User: How does this 82-residue minibinder sit on its target, a bacterial protein containing the C-terminal domain of the replication initiator DnaA?

Target: MPAIALKSRVGAYAIPGIIKDNSVMGIKLKVAELTGVGELIDVKLRDRHIVEARQIAMYISKQCTKASLAKIGLTCGGKDHATVLHACKTVSNLLETDVEYRKKYREVFEYYDLGVPVKRLRKFIDE

Starting design: NYNGYSKEELKEIIKEILKKYAKEEEYEYYKEILFIAVDMGVPFEESIRDLESELKSEKDEKKRRGKRMLILLLRELLKEMQ

The predicted pose of the binder on its target:
Amino acid sequence: MPAIALKSRVGAYAIPGIIKDNSVMGIKLKVAELTGVGELIDVKLRDRHIVEARQIAMYISKQCTKASLAKIGLTCGGKDHATVLHACKTVSNLLETDVEYRKKYREVFEYYDLGVPVKRLRKFIDE
Amino acid sequence: NYNGYSKEELKEIIKEILKKYAKEEEYEYYKEILFIAVDMGVPFEESIRDLESELKSEKDEKKRRGKRMLILLLRELLKEMQ
């Protein structure tokens, strides 16, 4: 691996041999990017899309890191661990039951290999 | 948490502990939090440490009381599982 030659490139995750940043902060920033909320992910707004992105960041952090719920909450909007528990339940339920939610957020969940693993009679073919 | 208990057994224990310690108006709030923690397999000891850490910076007395109540409930759960 010519790691030295690759240091001049912009966009660390586009460089061969660079792994995903699977810290809670890295996940939050990637979710903000892929959902399009950007810096608004940290803003105390009740906009549905912003709330959903923040909850997705909490859920993915719980699935993909060993960080405590308190650490996840602190990083994802200064929320306590109970808020993170509720967010994870909400995201889990929506992934299970809401086709439009799965379509809307397919890219960010697929980035972390968190597609829906459940056998279903519903048509996933129109994905 | 494991200790030979199924998730359903843990939820029944949670209900009994809540009847003993929680006000009726707060019962569903604590039940939902503890049931989610059981469903997700969150270690109860880790939750206690998280709550203790949050208490160091929590200034709202109502929120502090709620976190203390969760710690008490989690400790009673651990006792029942020993």
């Amino acid at each position: 691996m010519p790691a030295i030659a690759l240091k001049s490139r912009v966009g660390a995750y586009a460089i061969p041999g660079i792994i995903k940043d699977n810290s809670v902060m890295g996940i939050k920033l990637k979710v903000a990017e892929l959902t399009g909320v950007g810096e608004l992910i940290d803003v105390k707004l009740r906009d549905r899309h912003i709330v959903e992105a923040r909850q997705i960041a909490m859920y993915i952090s719980k699935q993909c890191t060993k960080a405590s719920l308190a650490k996840i909450g602190l990083t994802c909007g200064g929320k306590d661990h109970a808020t993170v528990l509720h967010a994870c339940k909400t995201v889990s339920n929506l992934l299970e039951t809401d086709v439009e939610y799965r379509k809307k957020y397919r890219e960010v969940f697929e980035y972390y290999d968190l597609g829906v693993p459940v056998k279903r009679l519903r048509k996933f073919i129109d994905e | 948490n494991y200790n030979g208990y199924s998730k359903e057994e843990l939820k029944e224990i949670i209900k009994e502990i809540l009847k003993k310690y929680a006000k009726e108006e707060e019962y569903e709030y604590y039940k939902e939090i503890l049931f989610i923690a059981v469903d997700m397999g969150v270690p109860f000891e880790e939750s206690i440490r998280d709550l203790e850490s949050e208490l160091k910076s929590e200034k709202d007395e109502k929120k502090r009381r709620g976190k203390r109540m969760l710690i008490l409930l989690l400790r009673e759960l651990l006792k029942e599982m020993q």

Model: All structures and binding effects here are computational predictions, with no experimental measurements behind them. On binder helix 2, E32 rests on target H86, I33 on A82, I36 on L85, H86 and K89, and M40 on K62 and C88. The binder's loop residue V42 meets L69.

On helix 3, D50 hydrogen-bonds to target S68 and the backbone of L69 and A70. L51 lies against H81, while E54 bonds to the H81 backbone, close to the like-charged D80. From helix 4, K67 forms a salt bridge with D80.

Each step substitutes binder residues in the reference, the best design so far.

User: Binder E46 grazes target A67, S68 and L69. With E46→H, is predicted binding tightened or loosened?

Model: Loosened, by the look of it, and no reliable pose emerges. Such light contacts explain little, though a negative charge may suit this edge better than a ring.

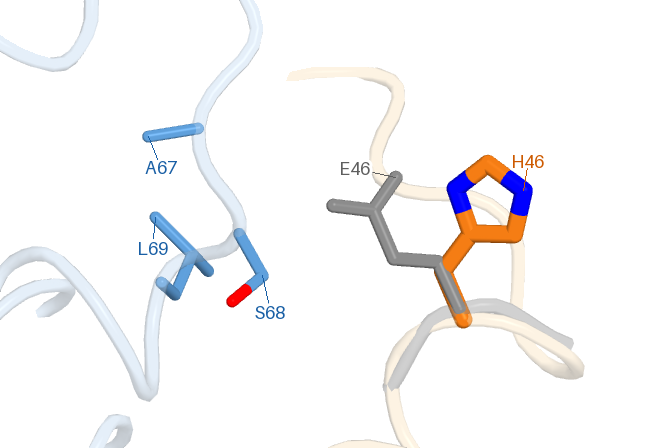
E46→H beside target A67, S68 and L69, with the old side chain gray, the new one orange and target residues blue. Each close-up shows one of several predicted models, with close polar atoms joined by dashes; the description keeps to bonds found in a majority of the models.

User: L51 touches target H81, and E54 touches A70, D80 and H81. Does L51→T + E54→H compromise binding relative to the reference?

Model: Yes, severely in the prediction, leaving the pose uncertain. Threonine offers less nonpolar surface and histidine may miss the backbone bond; either could be responsible.

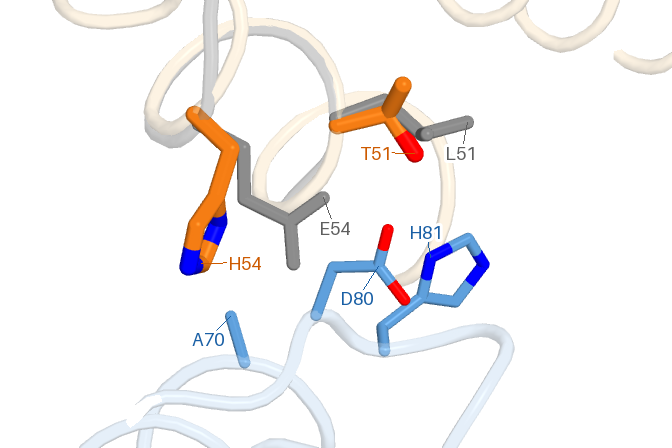
L51→T + E54→H near target A70, D80 and H81, overlaid on the reference pose.

User: E32 rests on target H86, and E54 sits beside D80. Does E32→Q + E54→Q improve binding, or is it a liability?

Model: It's a major predicted liability, with no dependable pose. Glutamine keeps the length but drops the charge, so at least one of these charges probably outweighs any relief from repulsion by D80.

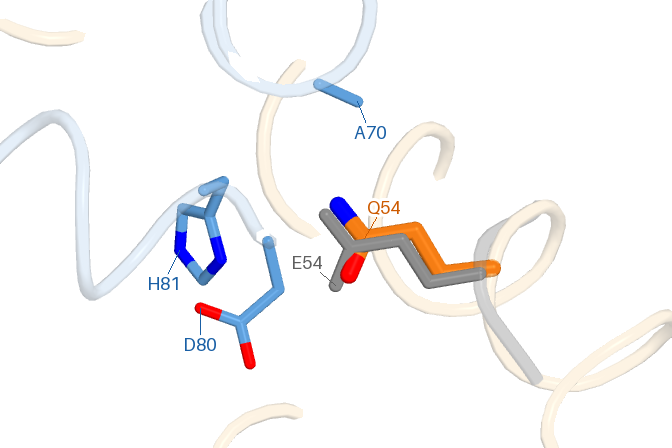
E54→Q near target A70, D80 and H81, overlaid on the reference pose.

User: I33 touches target A82, and E46 skims the A67 to L69 loop. Does the I33→V + E46→D variant hold on more tightly?

Model: Seemingly not; its predicted grip stays similar, and the reference stands. V33 still reaches A82, D46 has no lasting contact, and binder E32 and E54 gain hydrogen bonds to H86 and H81. Both substitutions keep their chemical character, which may explain the tolerance.

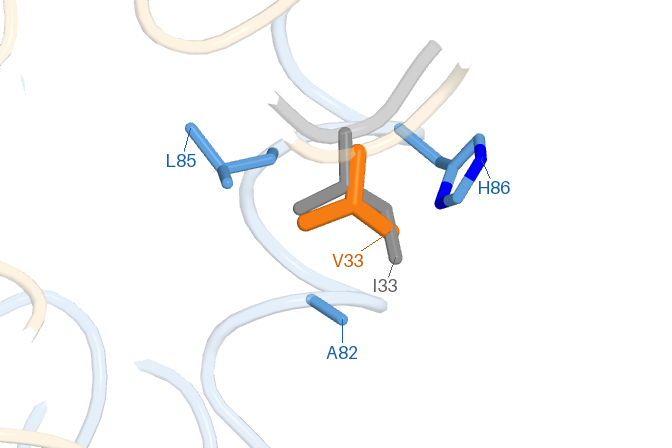
I33→V with target A82, L85 and H86.

User: K67 pairs with target D80, while L70 has no steady target contact. Does K67→R + L70→F tighten or loosen binding?

Model: It loosens predicted binding sharply, and no clear pose remains. Arginine keeps the charge, so its different shape or crowding by phenylalanine could be responsible.

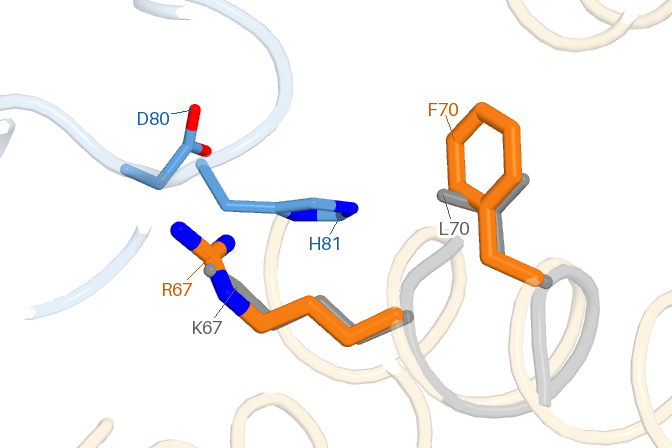
K67→R + L70→F near target D80 and H81, overlaid on the reference pose.

User: E32 meets target H86, and E54 reaches the H81 backbone. Does E32→D + E54→D compromise binding?

Model: Yes, the predicted loss is large and the placement uncertain. Aspartate keeps the charge but is a carbon shorter, suggesting that reach matters at one or both positions.

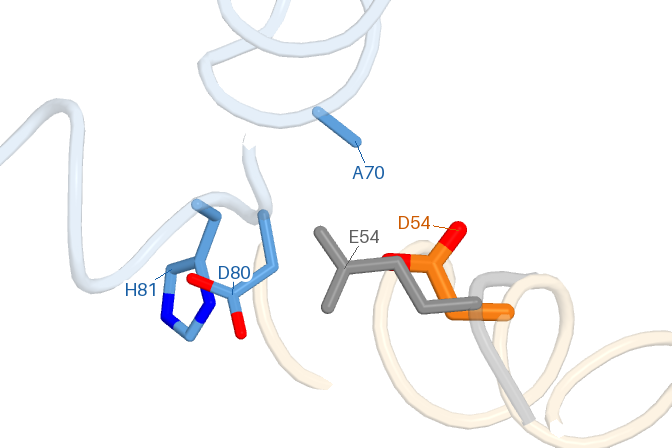
E54→D near target A70, D80 and H81, overlaid on the reference pose.

User: E12, on helix 1, has no regular target contact, and M40 touches K62 and C88. Is E12→R + M40→F an improvement or a liability?

Model: It improves predicted binding and becomes the reference. F40 lies against target Y59, C88 and K89, R12 stays clear, and binder E58 now approaches the like-charged D80. A broad ring plausibly covers this patch better than methionine, though R12 could contribute indirectly.

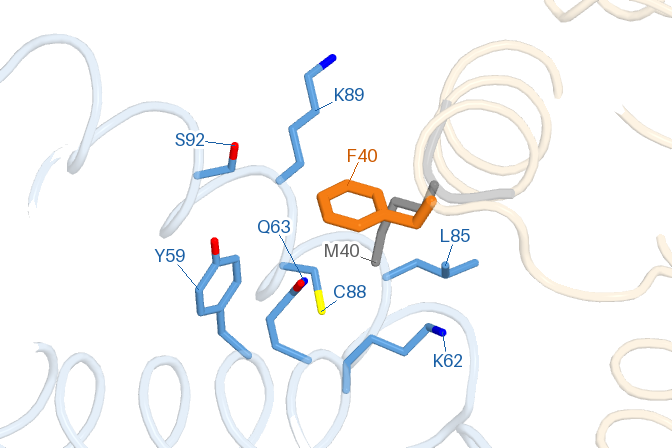
M40→F among target Y59, K62, Q63, L85, C88, K89 and S92.

User: I33 rests on target A82, and E54 on D80 and H81. Does the I33→Q + E54→D variant grip more tightly?

Model: Seemingly not; its modelled grip loosens greatly, without a trustworthy pose. Shortening E54 is again suspect, but so is placing a polar amide against the nonpolar A82.

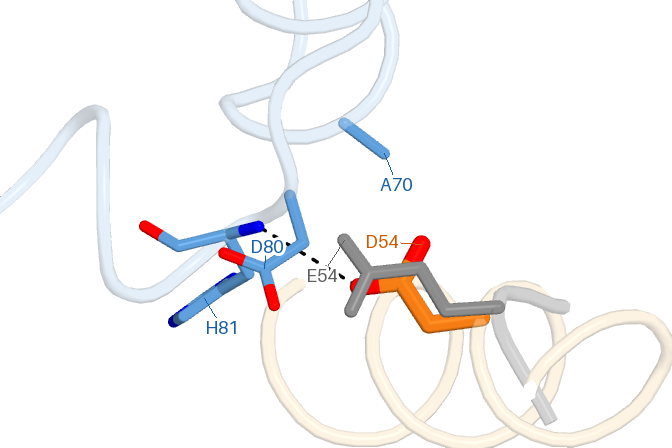
E54→D with target A70, D80 and H81.

User: L74, on helix 4, makes no steady target contact. With L74→Y, is binding tightened or loosened?

Model: Tightened, according to the prediction, so Y74 joins the reference. It brushes target H81 and L85. The longer side chain probably extends the interface, although the contact is light.

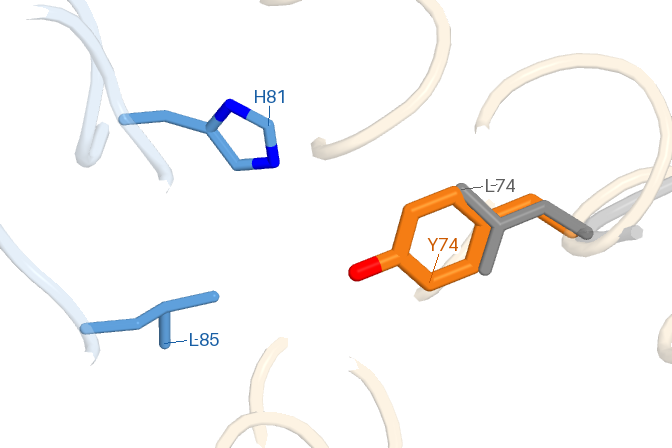
L74→Y with target H81 and L85.

User: L51 lies against target H81. Does L51→W compromise binding?

Model: Yes, heavily in the prediction. W51 still touches H81, so the contacts alone don't explain it. The bulky ring may disturb the fit of neighboring residues.

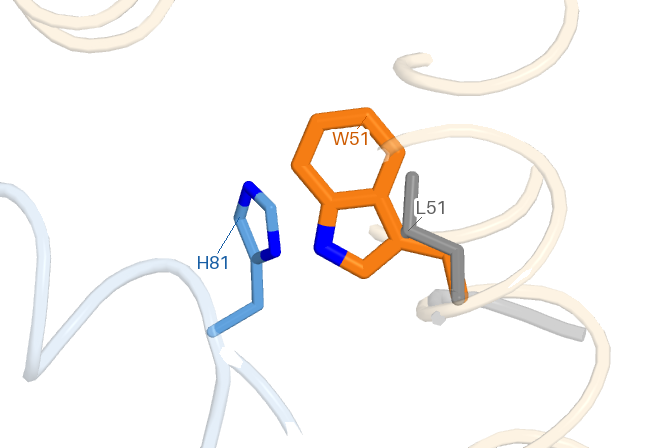
L51→W with target H81.

User: E32 touches target H86 and now forms a salt bridge with K89, while L51 meets H81. Does E32→F + L51→V help, or is it a liability?

Model: It's a predicted liability. F32 lies on H86 and K89 without the salt bridge, and V51 still touches H81. Binder Y74 gains a hydrogen bond to H81, but I36 loses H86. The missing charge or the shorter valine could account for the decline.

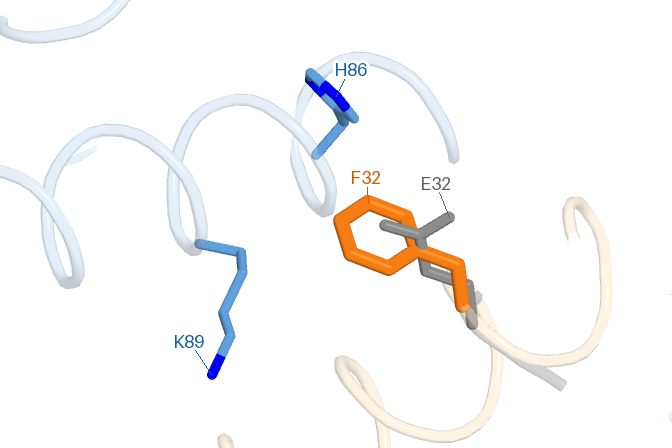
E32→F with target H86 and K89.

User: F40 rests on target C88 and K89, and D50 bonds to S68, L69 and A70. Does the F40→Y + D50→Y variant hold on more tightly?

Model: Seemingly not; its predicted grip is far looser and its pose unresolved. Tyrosine is unlikely to reproduce aspartate's compact hydrogen bonding, and the added hydroxyl at 40 may also cost something.

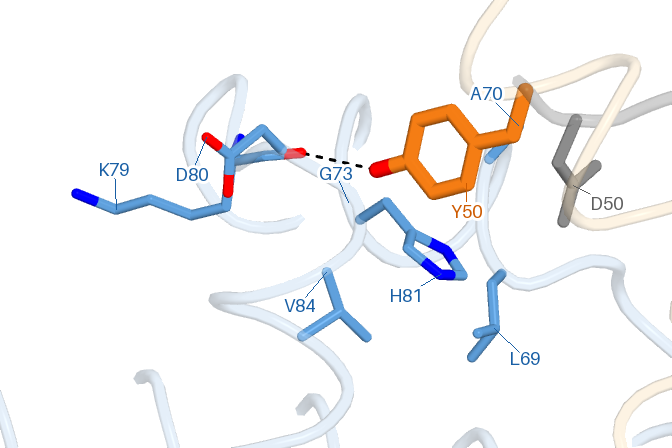
D50→Y among target L69, A70, G73, K79, D80, H81 and V84.

User: I36 sits on target L85, H86 and K89, and L70 just grazes H81. Does I36→W + L70→N tighten or loosen binding?

Model: It loosens modelled binding greatly, with no convincing pose. Tryptophan may be too large for this central spot, or asparagine may unsettle helix 4.

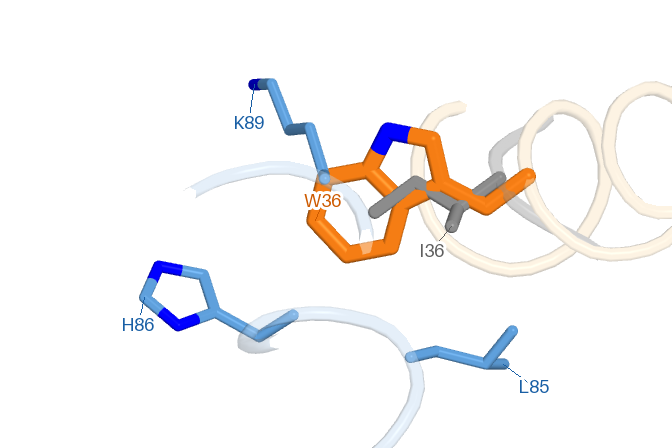
I36→W with target L85, H86 and K89.

User: E32 pairs with target K89, and D50 bonds to S68, L69 and A70. Does E32→K + D50→A compromise binding?

Model: Yes, the predicted drop is steep. K32 keeps no steady contact, and A50 merely rests on H81. Binder E46 gains a bond to the L69 backbone, but I36 loses H86 and A37 loses L85. Repulsion from K89 and the loss of D50's bonds are both plausible causes.

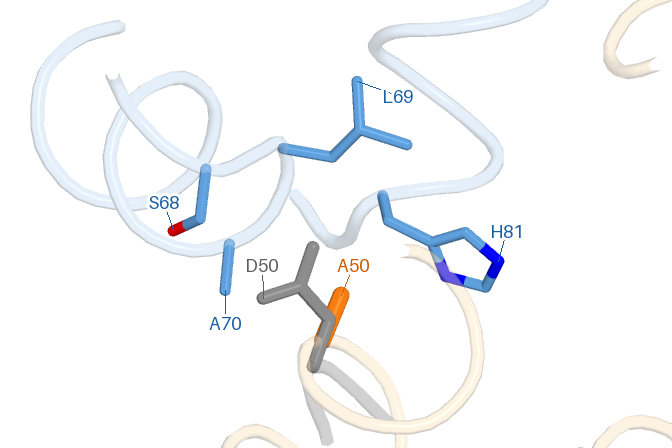
D50→A with target S68, L69, A70 and H81.

User: E61, on helix 4, has no lasting target contact. Is E61→P an improvement or a liability?

Model: Neither; it's predicted to be neutral and isn't kept. P61 also stays off the target, though binder E46 loses touch with S68. Proline is often tolerated near the start of a helix, as it seems to be here.

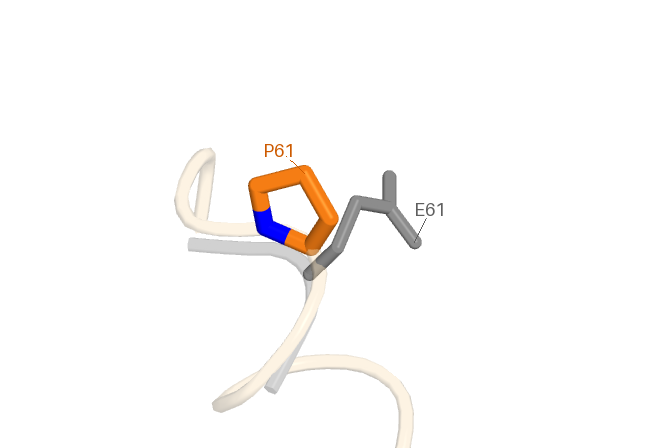
E61→P, with no target residue close enough to draw.

User: F40 touches target C88 and K89, while K67 now only brushes D80. Does the F40→H + K67→M variant grip more tightly?

Model: Seemingly not; its computed grip weakens drastically, with no settled pose. Histidine is smaller and more polar than phenylalanine, and methionine cannot offset D80's charge. Their effects can't be separated.

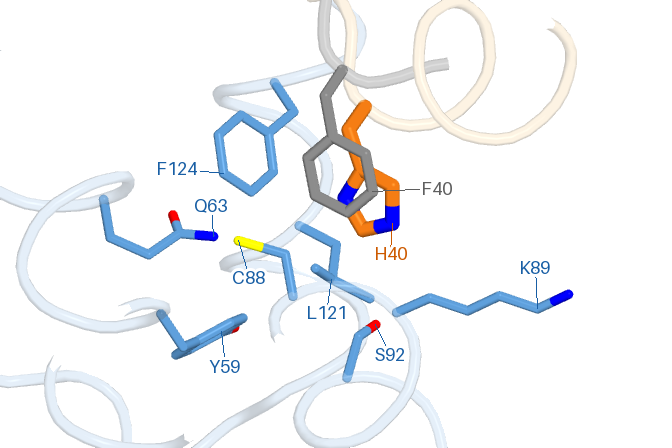
F40→H among target Y59, Q63, C88, K89, S92, L121 and F124.

User: V42 touches target L69. With V42→F, is binding tightened or loosened?

Model: Loosened, the prediction suggests, even though F42 reaches K62, L69, L85 and C88. Binder I33 gains L85, F40 gains S92 and D50 bonds to H81, while A37 loses L85. The ring may be wedging helix 2 out of its preferred position.

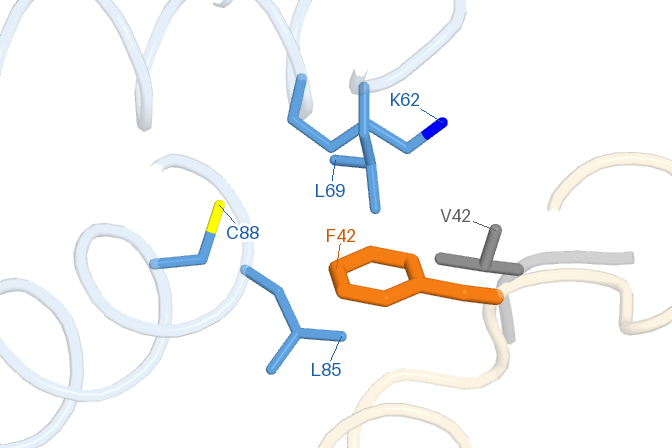
V42→F with target K62, L69, L85 and C88.

User: Neither E26 on helix 2 nor S47 on helix 3 steadily touches the target. Does E26→D + S47→G compromise binding?

Model: No, it's a predicted improvement and becomes the reference. D26 stays clear, G47 grazes target H81, and binder D50 and Y74 both gain hydrogen bonds to H81. Removing serine's side chain may let that histidine settle closer, although D26 could play a part.

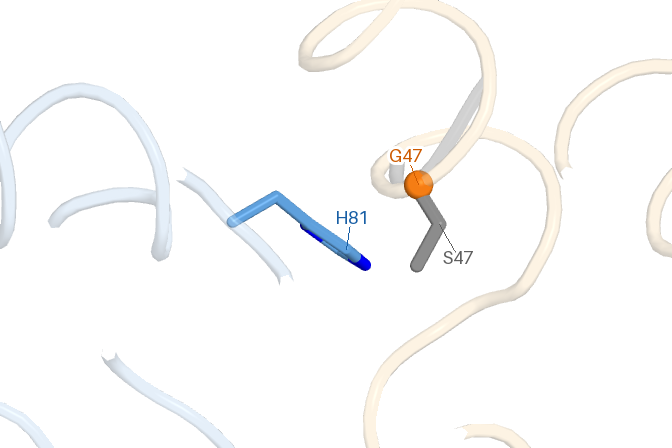
S47→G with target H81.

User: I36 rests on target L85, H86 and K89, and D50 bonds to S68, L69, A70 and H81. Does I36→W + D50→L improve binding, or is it a liability?

Model: It's a large predicted liability, with no credible pose. Leucine's side chain cannot hydrogen-bond, and tryptophan may again crowd the target helix.

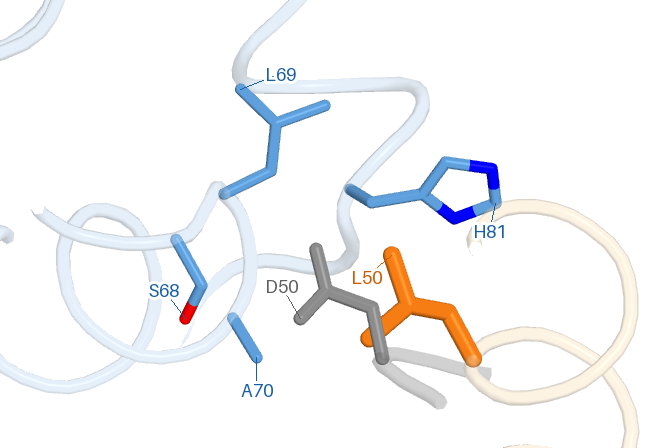
D50→L with target S68, L69, A70 and H81.

User: Which design comes out best, and what does this target want?

Model: The best carries E12→R + E26→D + M40→F + S47→G + L74→Y. Its predicted binding is far better than the starting design's, and its interface is modelled with confidence.

Final design: NYNGYSKEELKRIIKEILKKYAKEEDYEYYKEILFIAVDFGVPFEEGIRDLESELKSEKDEKKRRGKRMLILLYRELLKEMQ

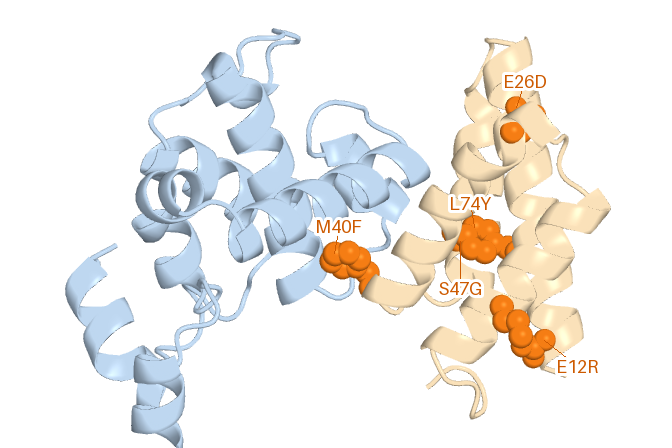
The final complex, target pale blue and binder pale orange, with side chains that differ from the start as orange spheres.

The predictions favor a snug nonpolar face along the target helix from A82 to K89: binder isoleucine or valine at 33, isoleucine at 36, alanine at 37 and phenylalanine at 40, with the modest V42 against L69.

They also favor surrounding target H81 with binder D50, L51, E54 and Y74, with glycine at 47 apparently leaving room. D50 supplies hydrogen bonds to the neighboring target loop as well. Glutamate is preferred at 32 near target H86 and K89, and at 54 despite nearby D80, which binder K67 pairs with. Position 46 appears to suit an acidic residue.

The clearest things to avoid are the rings tried at 42, 46 and 51, each predicted to weaken binding on its own. Replacing E32, I36, D50, E54 or K67 also looks risky, though that evidence comes entirely from paired substitutions.